# A nanobody against a DUF1858 protein from Evtepia

A lone tyrosine, placed where a helix gives way to a loop, marks this site on the DUF1858 domain-containing protein from Evtepia. Around it lie aliphatic side chains and positively charged residues. All structures and binding changes described here come from a model's predictions, not from measurement.

Target sequence: MDLRNNQITVRELLADPKARQVLARQFPQVINRPIVAKSGSMTLDKAMKLGAAYVPKRVIQETLEELRRL

Starting nanobody: QVQLQESGGGLVQAGGSLRLSCAASGSLFSIERAGWYRQAPGKEREFVAAIDDGGPTNYRDSVKGRFTISRDNAKNTVYLQMNSLKPEDTAVYYCAAIVDVDDDLELYWGQGTQVTVSS

Predicted complex (target, then binder):
Amino acid sequence: MDLRNNQITVRELLADPKARQVLARQFPQVINRPIVAKSGSMTLDKAMKLGAAYVPKRVIQETLEELRRL
Amino acid sequence: QVQLQESGGGLVQAGGSLRLSCAASGSLFSIERAGWYRQAPGKEREFVAAIDDGGPTNYRDSVKGRFTISRDNAKNTVYLQMNSLKPEDTAVYYCAAIVDVDDDLELYWGQGTQVTVSS
């Protein structure tokens, strides 16, 4: 899917069933937290910067590759 | 905006204990997640422990049972109790926090505190 230079929003990603499944697999400790629901207008670019507090950089990069292939 | 200050690092013998503190200060804010990360010379920074709003904790496997993260919301302070320390725990320990200021989330890092475990 087109991530628009990581300017796609979290809300747009979660609205896509396949993208949501990728996020749930790669970020299982985060996806259902209230903070994710609150972050809907956040861009993927900002979400990746915050993601450093949850997962290794490798997981962030793998997630981006999977999302781009959708 | 928000500043994080670590303290409690130092030199300790193997089997010893240290307690790290991370005090958060600034304008009105809430901490959504706080954690400890460490980096040894020549290595990538690695996750150690985190505590989320509401209390759930998560630990790197190699520290489970030895390290305990906790928080005191009244003081905006996060603690890492480190017991049964090993030489491989030697690193600079960084506090990090995801902070909510008026529905705007930001990630803040401290400057680090050295922990050295001698054999």

Each mutant is compared with the baseline, the best design so far, and substitutions always refer to the nanobody.

## 1. I31D/R33A

In CDR1, I31 has no steady partner, while the binder's R33 lies against target Y54 and hydrogen-bonds to the backbone of target A53. The mutant ranks worse and is dropped. It has no reliable pose, so the effect of the added acid cannot be separated from that of the alanine.

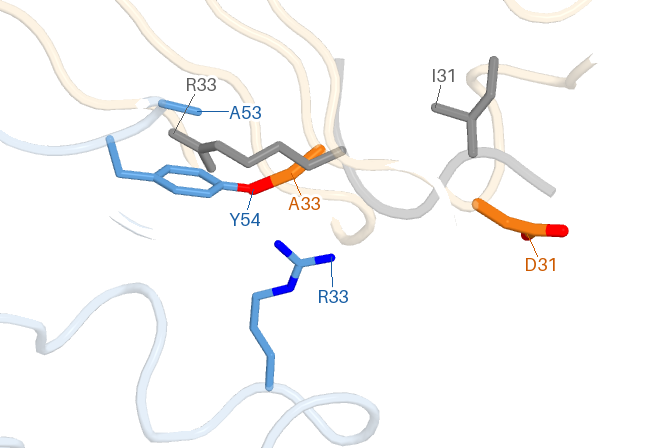
I31D/R33A near target R33, A53 and Y54, with old side chains gray, new ones orange and target residues blue. Here and below, any dashes link polar atoms that lie close in one sampled model; a bond that most other predictions lack is treated as absent in the text.

## 2. R33F/L105V/E106Y

The same arginine becomes aromatic, and CDR3 changes at L105, which rests on target I35 and M42, and E106, which pairs with target K46. Predicted binding is reduced, and the baseline stays. The model cannot place this mutant confidently, but losing the acid opposite the lysine is one plausible cost.

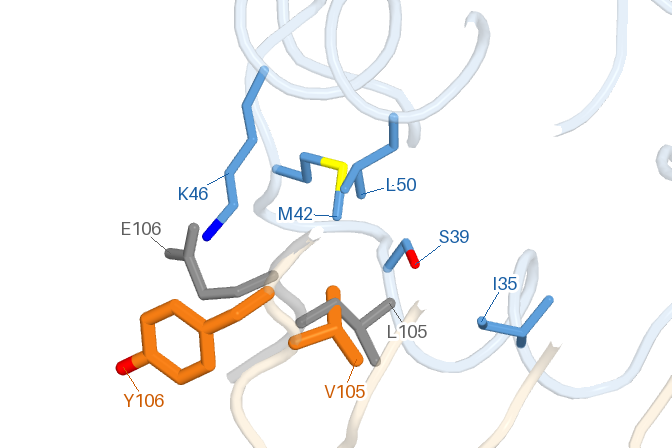
L105V/E106Y laid onto the earlier pose, with target I35, S39, M42, K46 and L50.

## 3. D100Q/L105D

In CDR3, D100 forms a salt bridge with target K38, and L105 covers target I35 and M42. This pair ranks worse and is set aside. No dependable complex emerges. The substitutions remove a charge from beside a lysine and put one against nonpolar surface, and either could be unfavorable.

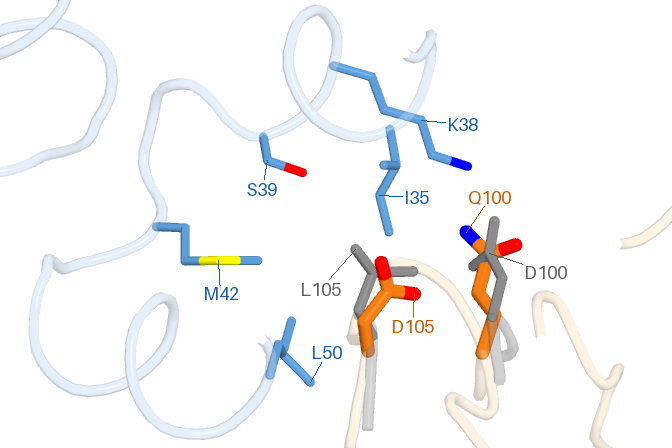
D100Q/L105D with target I35, K38, S39, M42 and L50.

## 4. D52Y/I98V

D52 in CDR2 makes a salt bridge with target R33, and I98 in CDR3 contacts target A53 and Y54. Predicted binding is essentially unchanged, so the baseline remains. Y52 lies against target R33 and Y54, while V98 keeps the tyrosine contact. The binder's E32 now pairs with target R33, perhaps compensating for the lost aspartate.

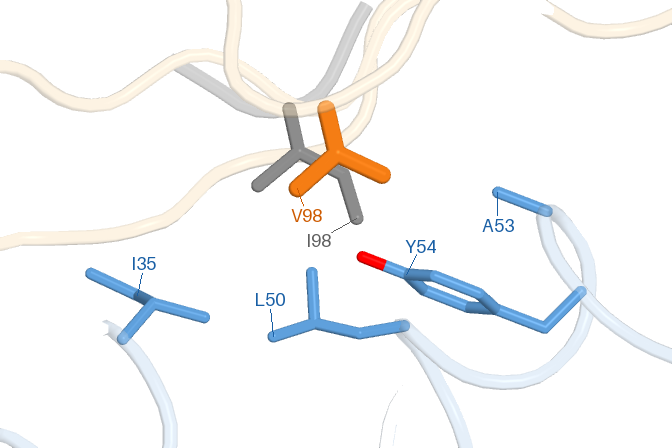
I98V with target I35, L50, A53 and Y54.

## 5. D52T/I98V/L105P

D52 and I98 change again, together with L105, whose side chain meets target I35 and M42 and whose backbone hydrogen-bonds to target K46. The mutant ranks better and becomes the baseline.

P105 keeps those contacts and adds target L50. T52 rests on target R33, E32 takes over the salt bridge, and V98 only grazes the surface. Proline may stiffen CDR3 while supplying a nonpolar ring, although the gain belongs to the substitutions together.

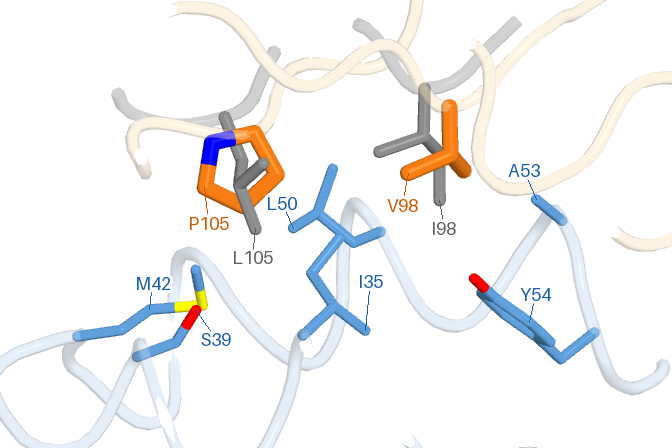
I98V/L105P with target I35, S39, M42, L50, A53 and Y54.

## 6. E32R/N58L

E32 in CDR1 touches target I35 and pairs with target R33, while N58 in CDR2 brushes target Q29. Predicted binding is sharply reduced, and neither change is kept. The pose is uncertain, but an arginine facing the target's own arginine would probably be repelled.

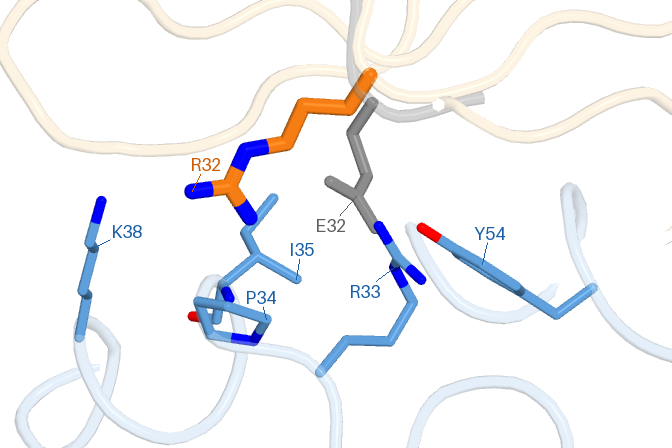
E32R laid onto the earlier pose, with target R33, P34, I35, K38 and Y54.

## 7. P105L/E106L

P105 sits on target I35, M42 and L50, beside the salt bridge from E106 to target K46. The double leucine mutant ranks far worse and is discarded, with no trustworthy pose. Because the starting design accommodates leucine at 105, suspicion falls on the lost acid, possibly compounded by a looser loop.

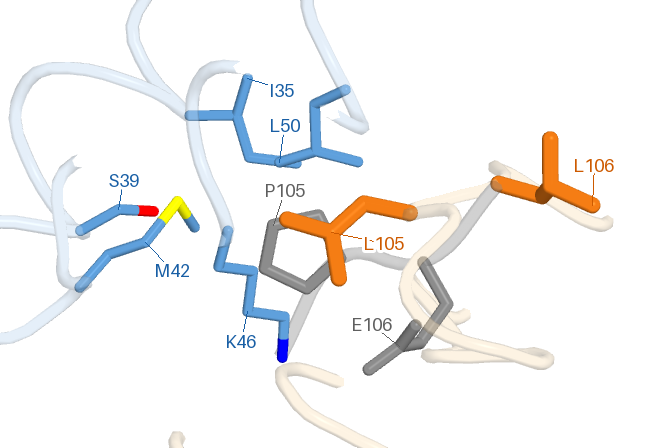
P105L/E106L with target I35, S39, M42, K46 and L50.

## 8. N58L/D104S

N58 lightly contacts target Q29, and D104 in CDR3 is another partner of target K46. This mutant is predicted to bind much more weakly, leaving the baseline in place. Its placement is unresolved. Removing the acid may matter, but N58L also appears in mutant 6 and could contribute to both losses.

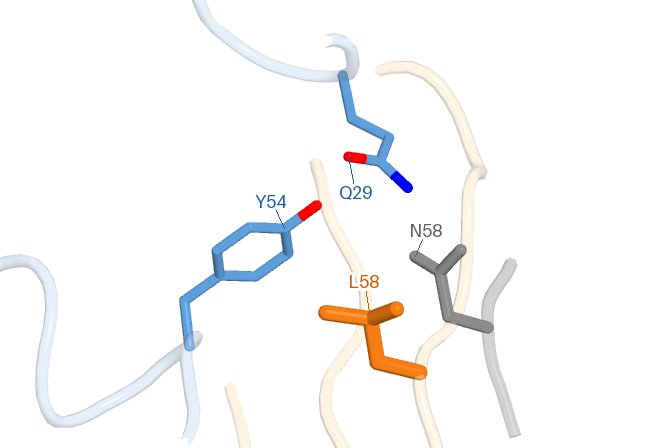
N58L with target Q29 and Y54.

## 9. R33G

The binder's R33 lies across target A53 and Y54 and hydrogen-bonds to target Q29 and the A53 backbone. With the side chain removed, predicted binding is improved, and R33G joins the baseline.

The G33 backbone now hydrogen-bonds to target Y54. Framework Y37 gains contact with target A52 and the V55 backbone, and E32 switches its salt bridge from target R33 to K38. Glycine probably lets the tyrosine approach the main chain, an arrangement apparently worth more than the arginine's contacts.

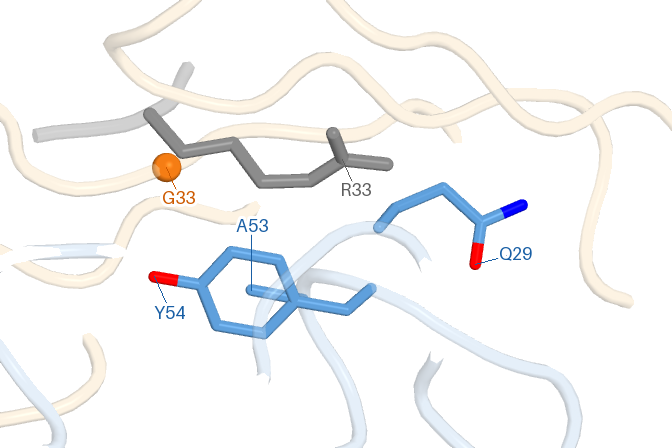
R33G with target Q29, A53 and Y54.

## 10. E32N/P56G

E32 contacts target I35 and K38, and the binder's P56 in CDR2 leans on target Q29. The mutant is predicted to bind more tightly, and both substitutions carry forward.

N32 stays on target I35 and trades the salt bridge for a hydrogen bond to target Y54, while G56 scarcely reaches target Q29. Y37 loses its bond to target V55. The gain could reflect a better-held tyrosine, a more adaptable CDR2, or both.

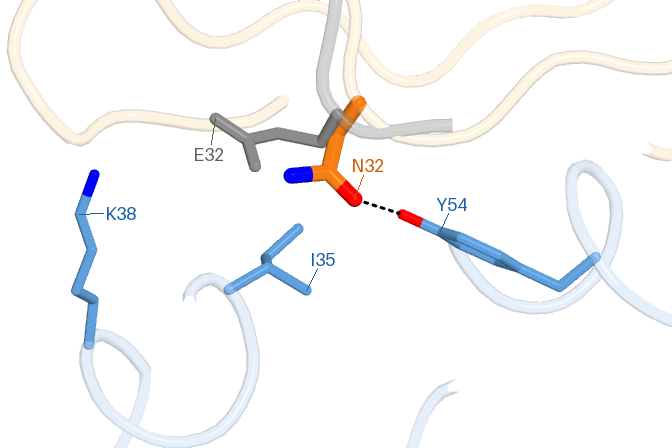
E32N with target I35, K38 and Y54.

## 11. N32D/G33Y

Both N32 and the G33 backbone hydrogen-bond to target Y54. Their replacement greatly reduces predicted binding and is not retained. Without a credible pose the cause is conjectural, but a ring at 33 would plausibly compete for the space the target's tyrosine occupies.

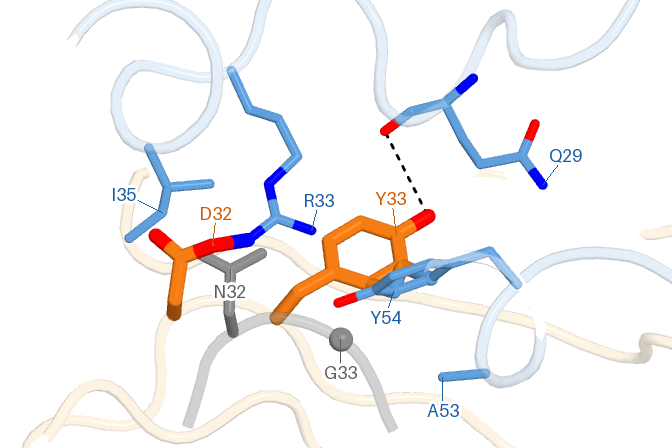
N32D/G33Y with target Q29, R33, I35, A53 and Y54.

## 12. A97I/V98F

At the start of CDR3, A97 skims target A53, and V98 fits against target L50 and Y54. The bulkier mutant ranks far worse, so the baseline holds. The model settles on no clear arrangement, possibly because the larger side chains hold the target helix away.

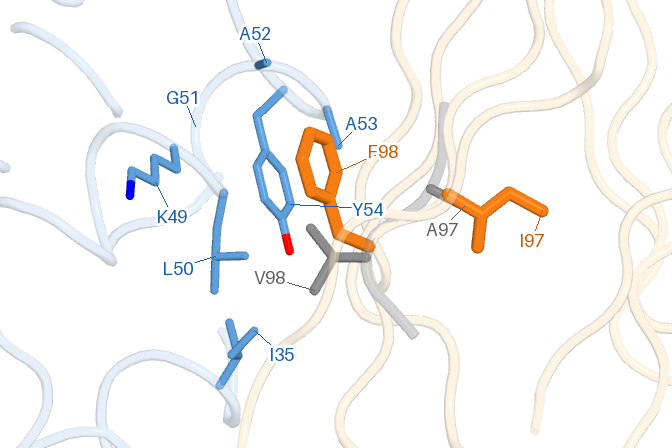
A97I/V98F laid onto the earlier pose, with target I35 and K49 through Y54.

## 13. G33V

Only G33, whose backbone bonds to target Y54, changes here. Predicted binding is greatly reduced, and glycine stays.

V33 makes contact with target A53 and Y54, but N32 and V98 lose their hold on the tyrosine, and T52 leaves target Q29. This isolated substitution suggests that even a modest side chain at 33 disrupts more than it contributes.

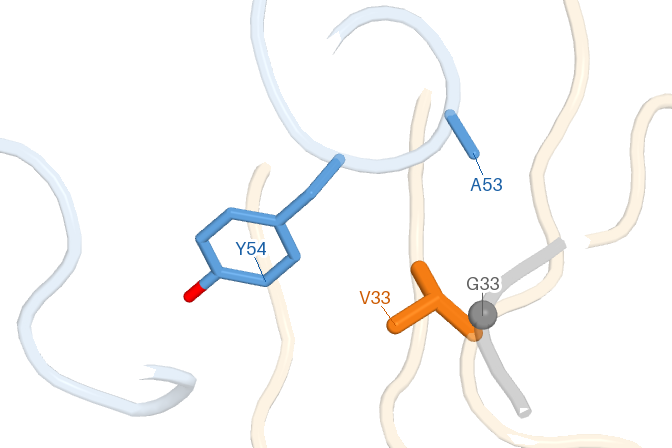
G33V with target A53 and Y54.

## 14. T52I/D103P

T52 lies against target Q29 and Y54, and D103 in CDR3 pairs with target K38. The result ranks far worse and is dropped.

I52 keeps the same partners, but P103 has no steady contact. Although V98 and P105 gain some packing, the bonds from G33 to target Y54 and from D104 to target K46 disappear. Isoleucine may nudge the tyrosine, or proline may distort the acidic loop.

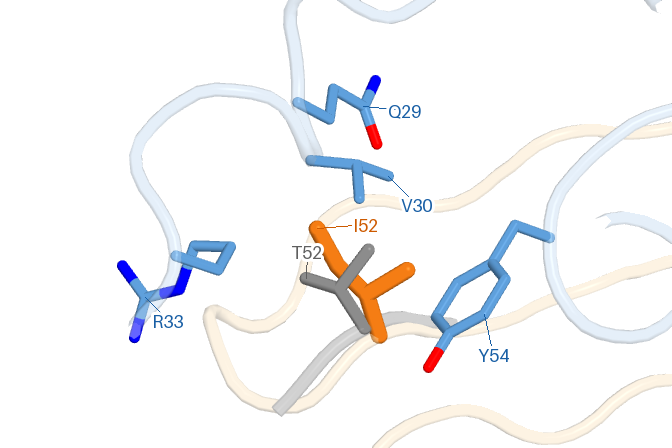
T52I with target Q29, V30, R33 and Y54.

## 15. N32D/G33R

Opposite charges replace N32 and G33, the CDR1 partners of target Y54. Much weaker binding is predicted, and the baseline stands. No pose is secure. Restoring arginine probably refills the space opened in mutant 9, while the aspartate's share remains unknown.

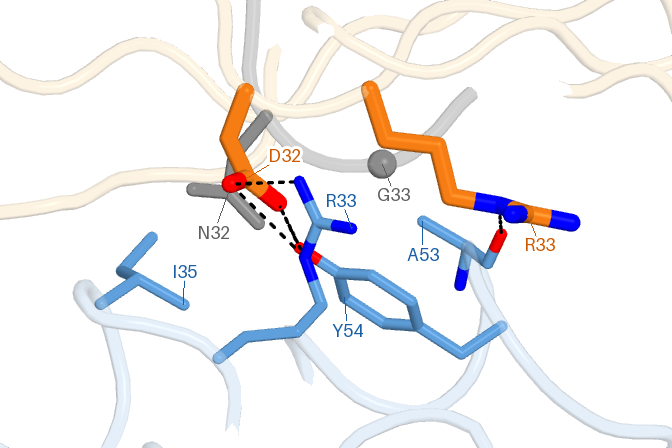
N32D/G33R with target R33, I35, A53 and Y54.

## 16. N32A/G33P/T52N

N32, G33 and T52 all contact target Y54. This combination ranks far worse and is rejected, again without a convincing pose. Alanine has no side-chain hydrogen-bonding group and proline has no backbone NH, so the tyrosine's polar surroundings are likely disrupted.

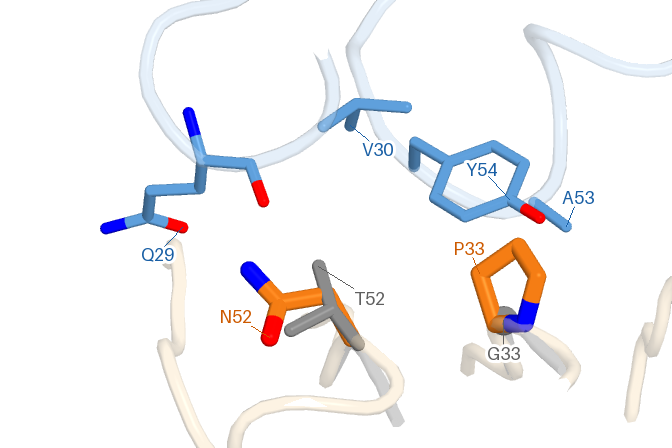
G33P/T52N laid onto the earlier pose, with target Q29, V30, A53 and Y54.

## 17. G33V/G35W/L107E

G33 bonds to target Y54, nearby G35 just reaches target A53, and L107 in CDR3 skirts target K49, L50, A52 and A53. Predicted binding is strongly reduced, and nothing carries forward.

The nanobody docks differently. V33 has no stable partner, W35 meets target V55 and P56, and E107 hydrogen-bonds to the backbone of target K57 and R58. Added bulk in CDR1 may exclude the earlier pose.

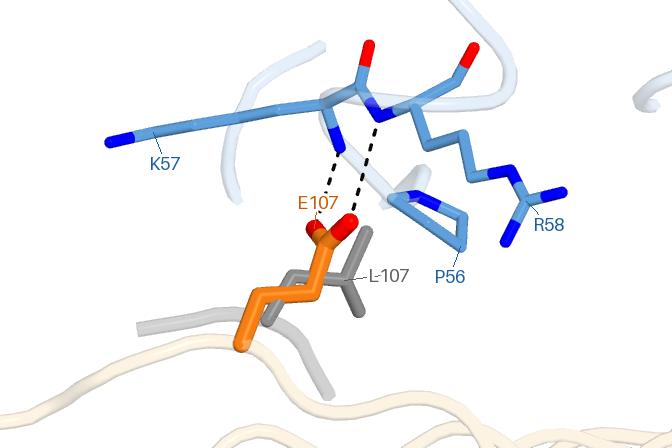
L107E with target P56, K57 and R58, the old binder laid onto the new pose.

## 18. G54Y

The binder's G54 in CDR2 makes only glancing contact with target R33. The mutant ranks far worse and is not adopted. The new ring lies against that arginine, while T52 loses contact with target Y54. These small shifts hardly explain so large a drop; the loop may need glycine's backbone freedom.

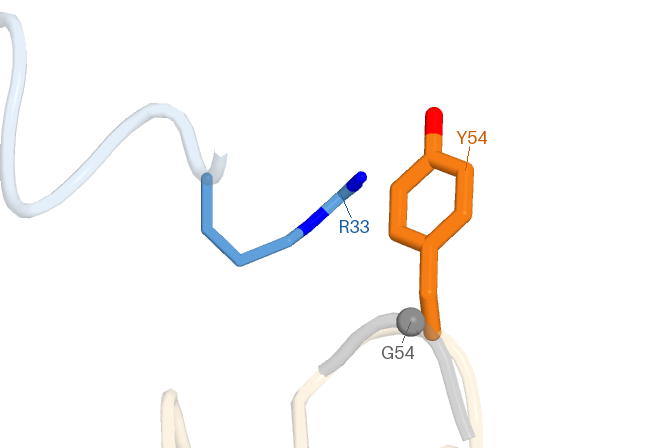
G54Y with target R33.

## The resulting design and what the target favors

The best design is mutant 10, which carries E32N/R33G/D52T/P56G/I98V/L105P. It ranks far better than the start, and its interface is predicted with confidence.

Final nanobody: QVQLQESGGGLVQAGGSLRLSCAASGSLFSINGAGWYRQAPGKEREFVAAITDGGGTNYRDSVKGRFTISRDNAKNTVYLQMNSLKPEDTAVYYCAAVVDVDDDPELYWGQGTQVTVSS

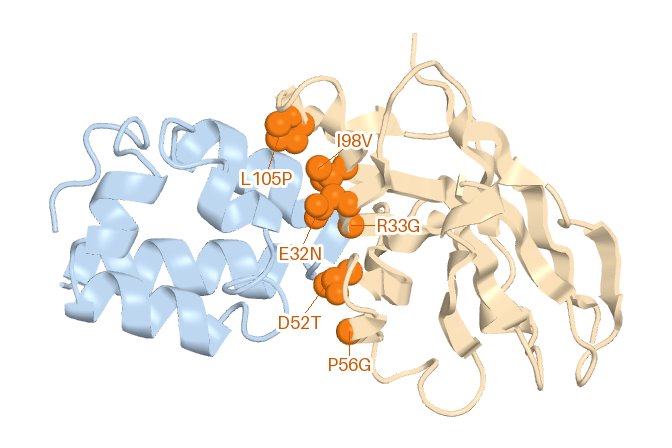
The whole final complex, with the target pale blue, the binder pale orange and side chains that differ from the start as orange spheres.

The predictions favor a binder that makes room for target Y54 and surrounds it. Glycine at 33 has the clearest support and offers a backbone hydrogen bond. Asparagine at 32 adds a neutral polar partner, compact A50, T52 and V98 flank the tyrosine, and N58 bonds to its backbone. Framework Y37 and F47 extend the interface over target A52, V55 and P56.

Elsewhere, the favored design sets nonpolar P105 against target I35 and L50 and meets positive charges with acids: D53 for target R33, D100 and D103 for target K38, and D104 and E106 for target K46. These preferences are less certain, since they rest on modelled contacts and combined substitutions.

The predictions argue against replacing glycine at binder positions 33 and 54. More tentatively, they disfavor bulk at 35, 97 and 98, positive charge at 32, leucine at 58, an acid at 105, and removal of the CDR3 acids that face the target's lysines.